Designing a minibinder for a Streptomyces peptidoglycan binding protein

The surface that the binder covers on this target, a peptidoglycan binding protein from Streptomyces, is made of beta strands and neighboring loops. The strands present alanine, isoleucine and leucine side chains alongside arginines, and the loops add aromatic rings and small polar residues.

Target sequence: MASTALAALAALLVTTPGSAAAAPRFASDGYGSSIAAARNADGRLELFGTDSTGGVWHRRQVSPGAGWTGWEKFDGSLTQVAAQTNADGRVELFGVDRTGGVWHRWQTYAGGGWTGWDKFDGALRP

Starting binder, 63 residues: SEKYEVELEGKTYDVEVMPLDPESGLVVVIATRGDKVAANIMREKNVEKNYGLKKIAEMLKLR

In silico complex, binder last:
């Protein structure tokens, strides 16, 4: 289980840019890029996206209705994402990797604190 | 980014259009109402204000 999850995550992370200073390069739909947005409990929008290499990025409003932070990178590699706010206000992010595996992660409290990636259907072999 | 207020079938939505990638010209359009994101799309640079708003309206009608 642990080794399979690590292997699946490693397959997701064909490349992992290490710095929030790096900027994503998005591609048009159908070329491996996807976006999703959700509103935090405090009203700030949060935007998630996959770049042309599958890197997963997010940014958020500084305050409700205000300007946006720079892009910050999550680990992993996904081709599509979706996001939704749970009834308790925590944002949850879903994604599909290149092999068709489905992953999710969520805020640990309303407005922040993200888990790592957790796989929906148990171990997935690439 | 650009911000708009759009009324559709008696409901008012806040819509934000922001660029994603200066080289490709991709933009995202996010429609919100209250504490929820009602719709969002990613379009190429030929997504004009009116075009993007029409697509958002189509998505909202399917809800």
């Amino acid at each position: 289980m642990a080794s399979t999850a690590l292997a699946a995550l490693a397959a997701l992370l064909v490349t992992t840019p290490g710095s929030a200073a790096a900027a994503p390069r998005f591609a048009s739909d159908g070329y491996g890029s996807s976006i999703a947005a959700a509103r935090n409990a405090d009203g700030r929008l949060e935007l998630f996206g996959t770049d042309s290499t599958g890197g997963v990025w997010h940014r958020r409003q500084v305050s409700p209705g205000a300007g946006w932070t720079g892009w910050e990178k999550f680990d992993g590699s996904l081709t599509q994402v979706a996001a939704q706010t749970n009834a308790d206000g925590r944002v949850e992010l879903f994604g599909v990797d290149r092999t068709g595996g489905v992953w999710h992660r969520w805020q640990t409290y309303a407005g922040g604190g993200w888990t790592g990636w957790d796989k929906f259907d148990g171990a997935l072999r690439p | 980014s650009e911000k708009y207020e759009v009324e559709l079938e008696g409901k008012t939505y806040d819509v934000e259009v922001m660029p994603l990638d200066p080289e490709s010209g991709l933009v995202v359009v996010i429609a919100t109402r209250g504490d929820k994101v009602a719709a969002n799309i990613m379009r190429e640079k030929n997504v004009e204000k009116n075009y993007g708003l029409k697509k958002i309206a189509e998505m909202l009608k399917l809800r």

All the structures and binding effects described here come from computational prediction, and none from a laboratory measurement.

In the starting design, the binder's second strand lays Glu16, Met18 and Leu20 across the target's aromatic residues. Val28 and Ile30 on its third strand, and Val37 on its fourth, cover the target's nonpolar patch around Ile35, Ala37 and Leu47. Each variant is built from and compared with the reference, meaning the best design so far, and its edits are carried forward only if it improves on that design.

I need a binder at least as good as the reference. Does D21P clear that bar? No, it is predicted to fall short. Binder Asp21, on the second strand, rests against target Phe26 and hydrogen bonds to its backbone. With proline there, no reliable binding arrangement emerges. Proline lacks a backbone NH and restricts the chain's geometry, so it may distort the strand.

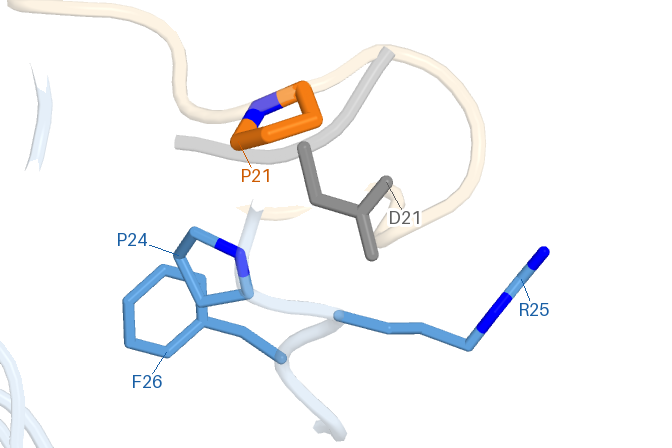
D21P is laid onto the reference pose near target Pro24, Arg25 and Phe26, with the old side chain gray, the new one orange and target residues blue. In every panel, a dashed line is a polar contact in that particular model; some don't hold up in repeat predictions, and the text doesn't count them.

Would E16A outcompete the reference for the target? Plausibly not; the two are modelled as evenly matched. Binder Glu16 lies against target Trp68 and hydrogen bonds to it, whereas alanine finds no lasting partner. The binder shifts, giving up contacts with target Arg25 and Phe26 while its Ile41 meets target Ser33 and Ile35, which may offset the losses.

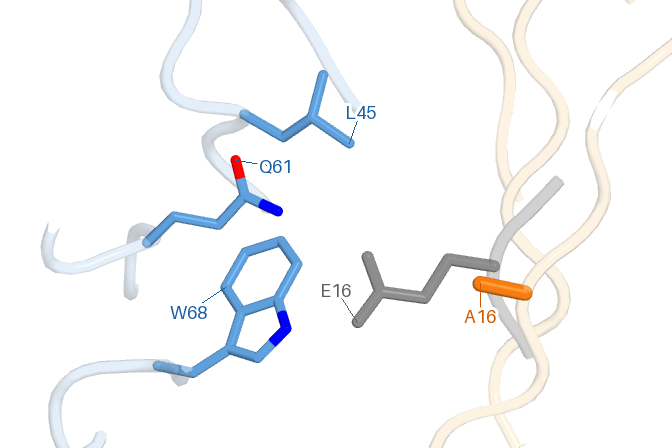
E16A is shown with target Leu45, Gln61 and Trp68.

Relative to the reference, would D35N be expected to raise or lower binding? Raise it, and by a large margin, so this variant becomes the reference. Binder position 35 sits in a loop and only grazes target Arg39, before and after. The pose moves: binder Ile30 gains target Leu47 and binder Val37 gains target Leu45, while binder Leu20 and Asp21 leave target Trp71 and Phe26, respectively. Closer nonpolar packing may account for the gain, though the local contacts do not explain why removing this charge brings it about.

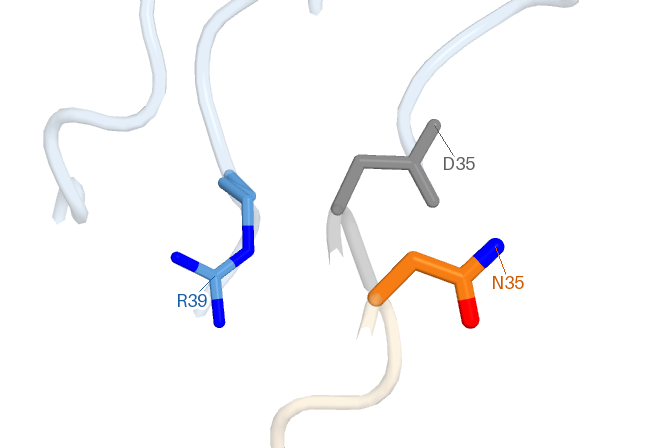
D35N is shown beside target Arg39.

Does M18F at least match the reference? No, it is predicted to fall far short. Binder Met18 fits against target Leu47, Arg59 and Trp68, and phenylalanine keeps the leucine and tryptophan but loses the arginine. The binder shifts and, despite some new contacts, its Ile30 comes away from target Leu47 and Trp68. A rigid ring probably cannot settle where the flexible methionine does.

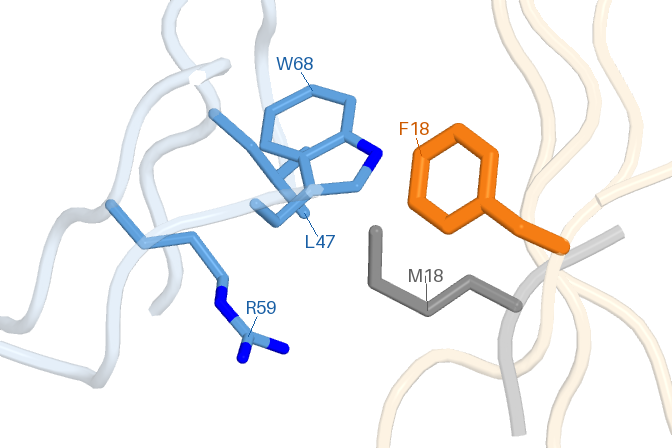
M18F is shown among target Leu47, Arg59 and Trp68.

Would N35Q beat the reference in a contest for the target? Plausibly not; they look even in the prediction, and Asn35 stays. Glutamine, like asparagine, only brushes target Arg39. This suggests that being neutral matters more than exact length at this binder loop position.

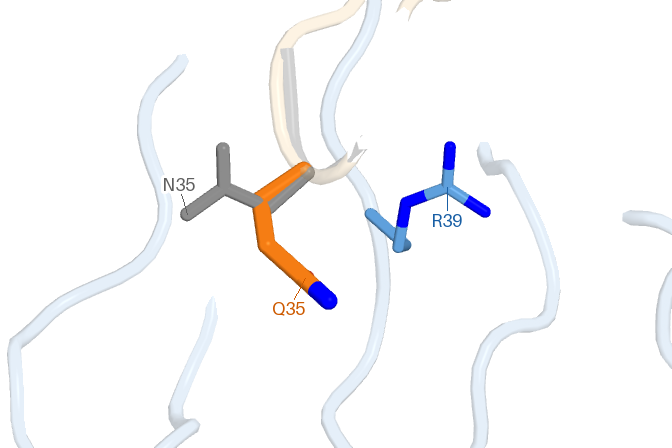
N35Q is shown next to target Arg39.

Would E16L together with L26W be expected to raise or lower binding? Lower it, and sharply. In the reference, binder Glu16 bonds to target Trp68, and binder Leu26, on the third strand, lies against target Ala27 and Ser28. The variant cannot be placed on the target with confidence. Tryptophan may be too bulky for that loop, but the effects of the two edits cannot be separated.

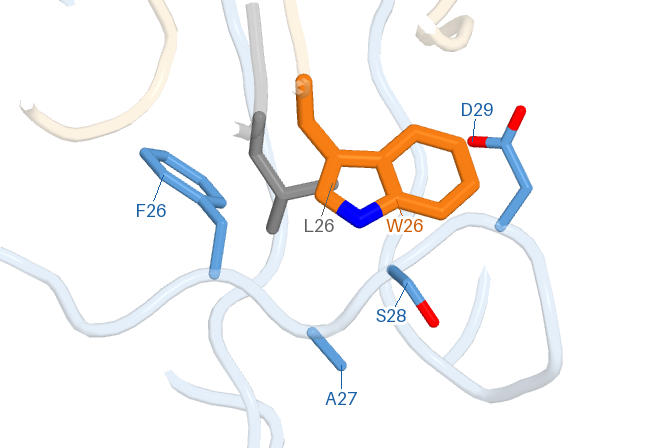
L26W is shown with target Phe26, Ala27, Ser28 and Asp29.

Is V37F at least as good as the reference? No, its predicted binding is weaker. Binder Val37 sits on target Ala37, Ala38 and Leu45. Phenylalanine keeps these and reaches target Arg39 too, but binder Ile30 loses target Leu47 and binder Thr32 loses target Leu45. The larger ring seems to win its extra contact at its neighbors' expense.

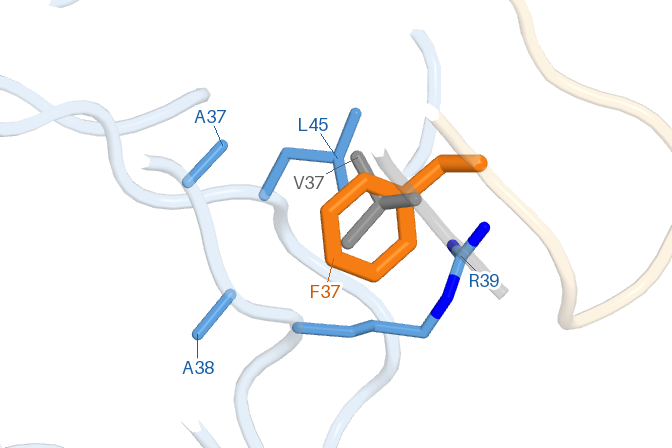
V37F is shown with target Ala37, Ala38, Arg39 and Leu45.

Would V37Q outcompete the reference? No, it is predicted to lose heavily. The binder valine's fit against target Ala37, Ala38 and Leu45 gives way to an uncertain placement of the whole binder. Glutamine is longer and polar, and burying its amide on this nonpolar patch is probably costly. Both replacements point to a compact nonpolar side chain here.

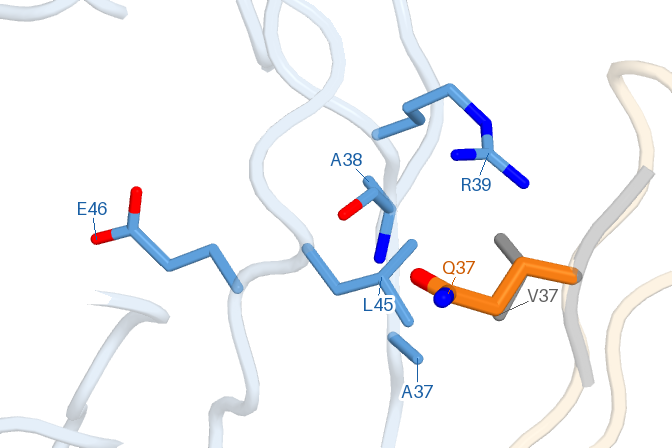
V37Q is laid onto the reference pose near target Ala37, Ala38, Arg39 and Leu45.

Should L26F with R43F raise or lower predicted binding? Lower it, by a wide margin. Binder Leu26 contacts target Ala27 and Ser28, and binder Arg43, on the fourth strand, just reaches that serine. With both replaced, no dependable complex is found. This target loop may have little room for aromatic rings, although either edit could be responsible.

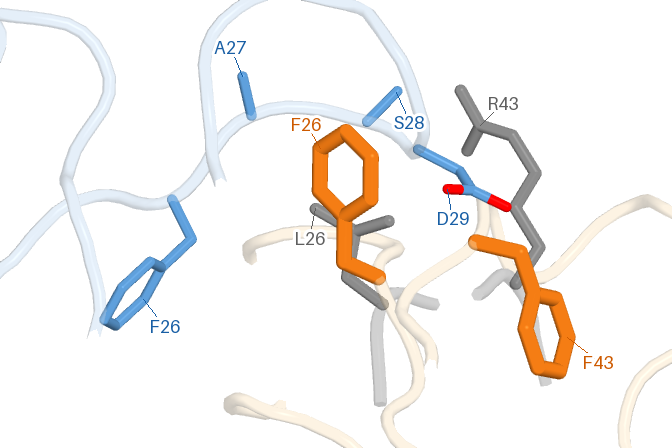
L26F and R43F are laid onto the reference pose beside target Phe26, Ala27, Ser28 and Asp29.

Does the variant with L20M and A39N meet the standard of the reference? No, it is computed to fall far below. Binder Leu20 leans on target Phe26, while binder Ala39, on the fourth strand, lightly touches target Ile35, Ala37 and Leu47. The variant has no convincing docked position. A larger, polar asparagine facing that nonpolar patch is a plausible cause, but the methionine may contribute.

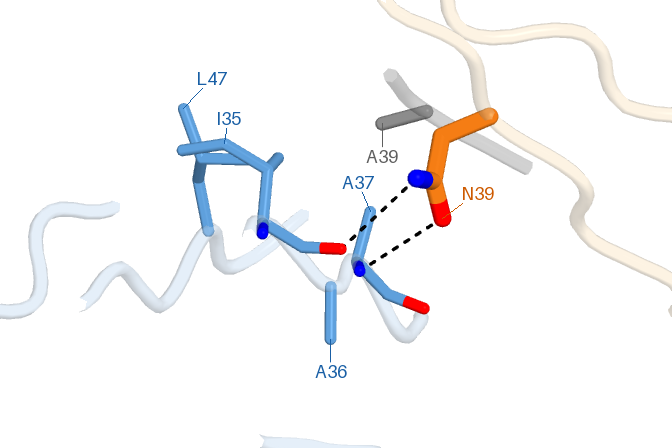
A39N is shown with target Ile35, Ala36, Ala37 and Leu47.

Would E16Y with I41N win the target from the reference? No, the prediction is that it would lose. Tyrosine trades the glutamate's hydrogen bond to target Trp68 for contact with target Leu45 and Gly65, and binder Lys3 loses its bond to that glycine's backbone. On the binder's fourth strand, Ile41 covers target Ser33 and Ile35, whereas asparagine only skims the latter. New contacts elsewhere apparently fail to compensate, and either edit could carry the cost.

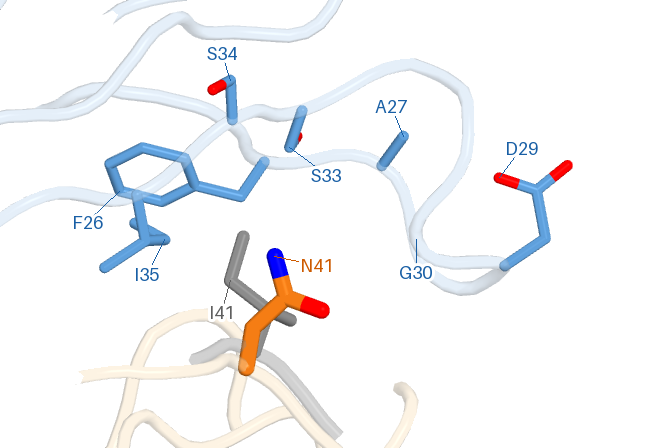
I41N is shown with nearby target residues, including Asp29, Ser33 and Ile35.

Is Y4V expected to raise or lower binding? Raise it, most likely, and the edit joins D35N in the reference. Position 4 is on the binder's first strand, and neither tyrosine nor valine holds a contact with the target. The only addition is between binder Ile41 and target Asp29. Valine favors beta strands and may steady the binder's sheet, but the contacts alone do not explain the gain.

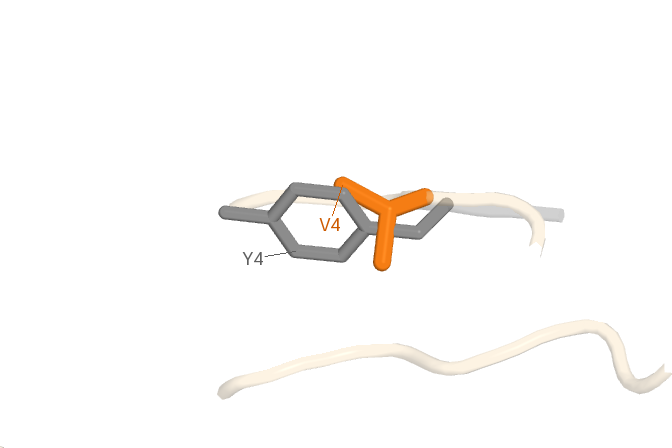
Y4V is shown with no target residue close enough to draw.

Does M18K combined with L20I hold level with the reference? No, it is predicted to fall far behind. Binder Met18 nestles among target Leu47, Arg59 and Trp68, and binder Leu20 meets target Phe26, but the variant finds no trustworthy pose. Lysine would bring a positive charge into a partly nonpolar site beside an arginine. That is a likely penalty, though it is not tested apart from L20I.

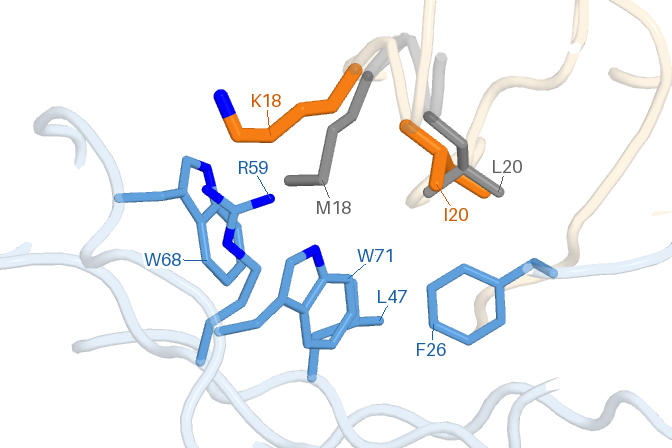
M18K and L20I are shown with target Phe26, Leu47, Arg59, Trp68 and Trp71.

Would K36V with N40Q outcompete the reference? No, it is modelled as the weaker binder. Both edits lie on the binder's fourth strand. Valine gives up the lysine's faint contact with target Arg39. Binder Asn40 hydrogen bonds to target Asp29, while glutamine instead lies against target Leu9 in a shifted pose, and binder Ile41 also leaves that aspartate. Losing hold of this loop may matter, but neither edit can be singled out.

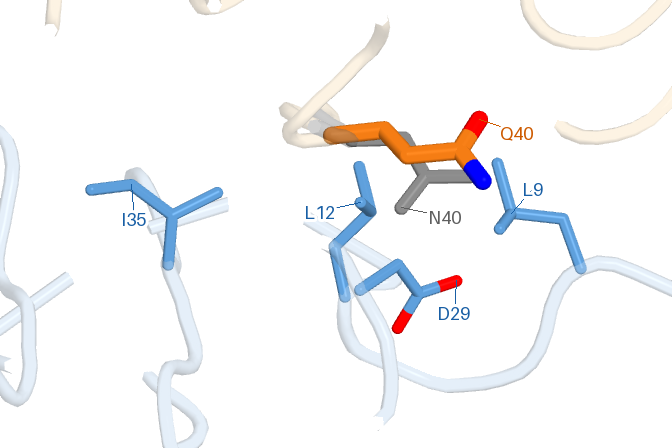
N40Q is shown near target Leu9, Leu12, Asp29 and Ile35, with the old binder laid onto the new pose.

Would I41T with K55A be expected to strengthen or weaken binding? Weaken it, most likely. In this reference, binder Ile41 rests on target Ser28 and Asp29, and threonine meets target Ile35 instead. Lys55, on the binder's helix, has a marginal contact with target Asp29 that alanine lacks. Binder Leu26 also loses target Ala27, so the pair appears to loosen the grip on this loop.

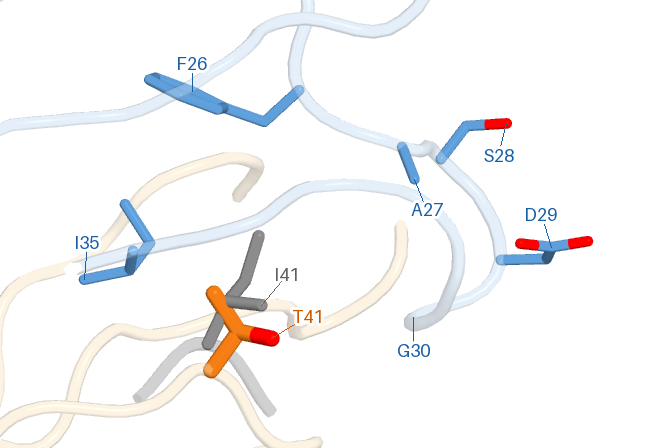
I41T is shown with target residues including Ala27, Ser28, Asp29 and Ile35.

Does I30V clear the bar set by the reference? No, it comes up short in the prediction. Binder Ile30 spans target Leu47 and Trp68, but valine, one carbon smaller, reaches only the leucine. Binder Val28 also loses target Leu47, and binder Ile41 loses target Asp29. The isoleucine's extra reach seems to help seat the sheet.

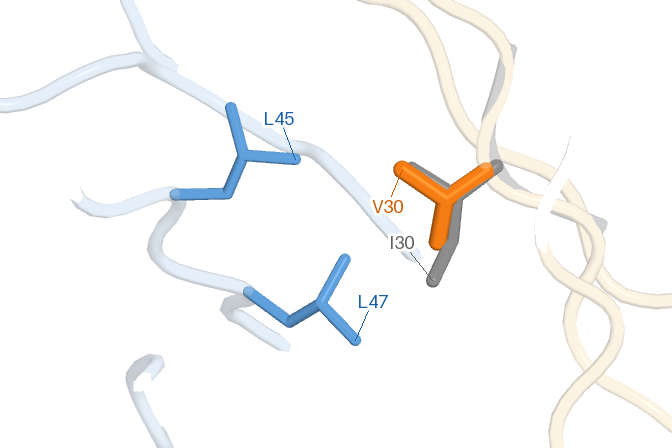
I30V is shown near target Leu45 and Leu47, with the old binder laid onto the new pose.

Would E16Y alone outcompete the reference? No, it is predicted to lose by a large margin. Tyrosine lies on target Leu45 in place of the glutamate's bond to target Trp68. The binder shifts and its Lys3 releases target Gly65, although new polar contacts form with target Arg39 and Asp29. Since alanine is tolerated at this position in the starting design, the ring's bulk is a likelier cause than the missing bond to the tryptophan.

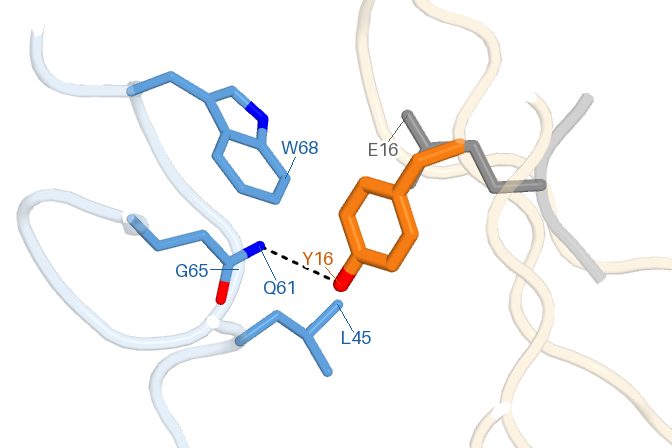
E16Y is shown with target Leu45, Gln61, Gly65 and Trp68.

Relative to the reference, would V28A with N40S be expected to raise or lower binding? Raise it, most likely, and both edits are kept. Binder Val28 touches target Ile35 and Leu47, and alanine retains only the isoleucine. Serine gives up the hydrogen bond from binder Asn40 to target Asp29 and just grazes target Ile35. Binder Ile41 also leaves that aspartate, while binder Leu20 gains target Ile35. Smaller side chains may let the sheet settle around this residue, but the credit belongs to the pair.

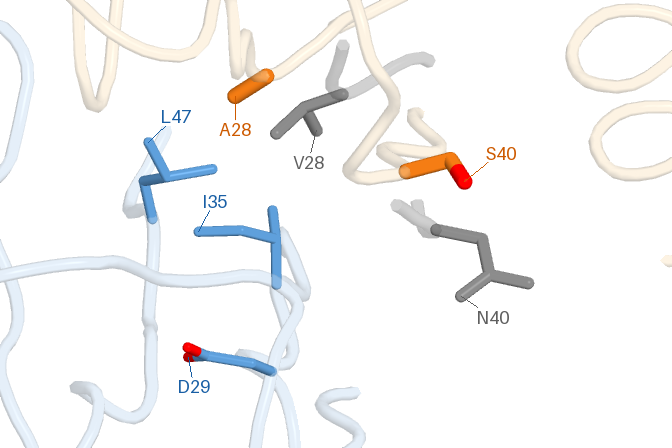
V28A and N40S are shown with target Asp29, Ile35 and Leu47.

The best design overall carries Y4V, V28A, D35N and N40S. It is predicted to bind far better than the starting design, and its interface is modelled with confidence.

Final sequence: SEKVEVELEGKTYDVEVMPLDPESGLVAVIATRGNKVAASIMREKNVEKNYGLKKIAEMLKLR

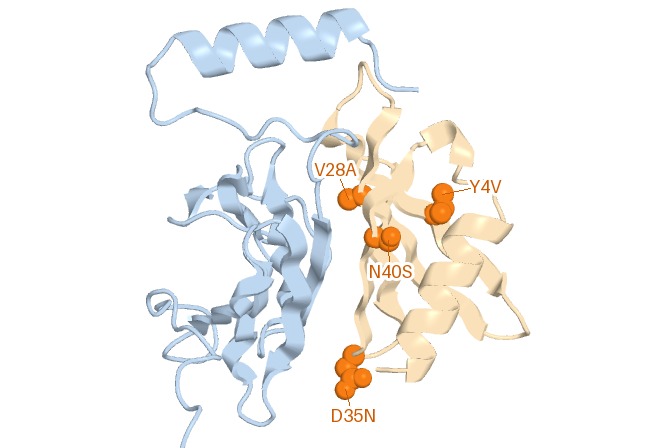
The whole final complex is shown with the target pale blue, the binder pale orange and the side chains that differ from the start as orange spheres.

For this target, the predictions favor a binder sheet with closely fitted, mostly nonpolar side chains. At its center are a flexible Met18 against target Leu47, Arg59 and Trp68, an Ile30 long enough to bridge target Leu47 and Trp68, and a compact Val37 on target Ala37, Ala38 and Leu45. Binder Leu20, Leu26 and Ile41 cover target Ile35 and the adjacent loop, though their replacements are tested only in pairs. Around the rim, binder Lys3, Glu16, Gly34, Arg43 and Arg63 make hydrogen bonds in the final model.

The predictions also favor a neutral amide at binder position 35, valine at 4, and small residues at 28 and 40 together. They disfavor aromatic rings at binder positions 16, 18 and 37, glutamine at 37, a shorter side chain at 30 and proline at 21. On the weaker evidence of paired edits, they also argue against rings at 26, a positive charge at 18, and polar side chains at 39 and 41.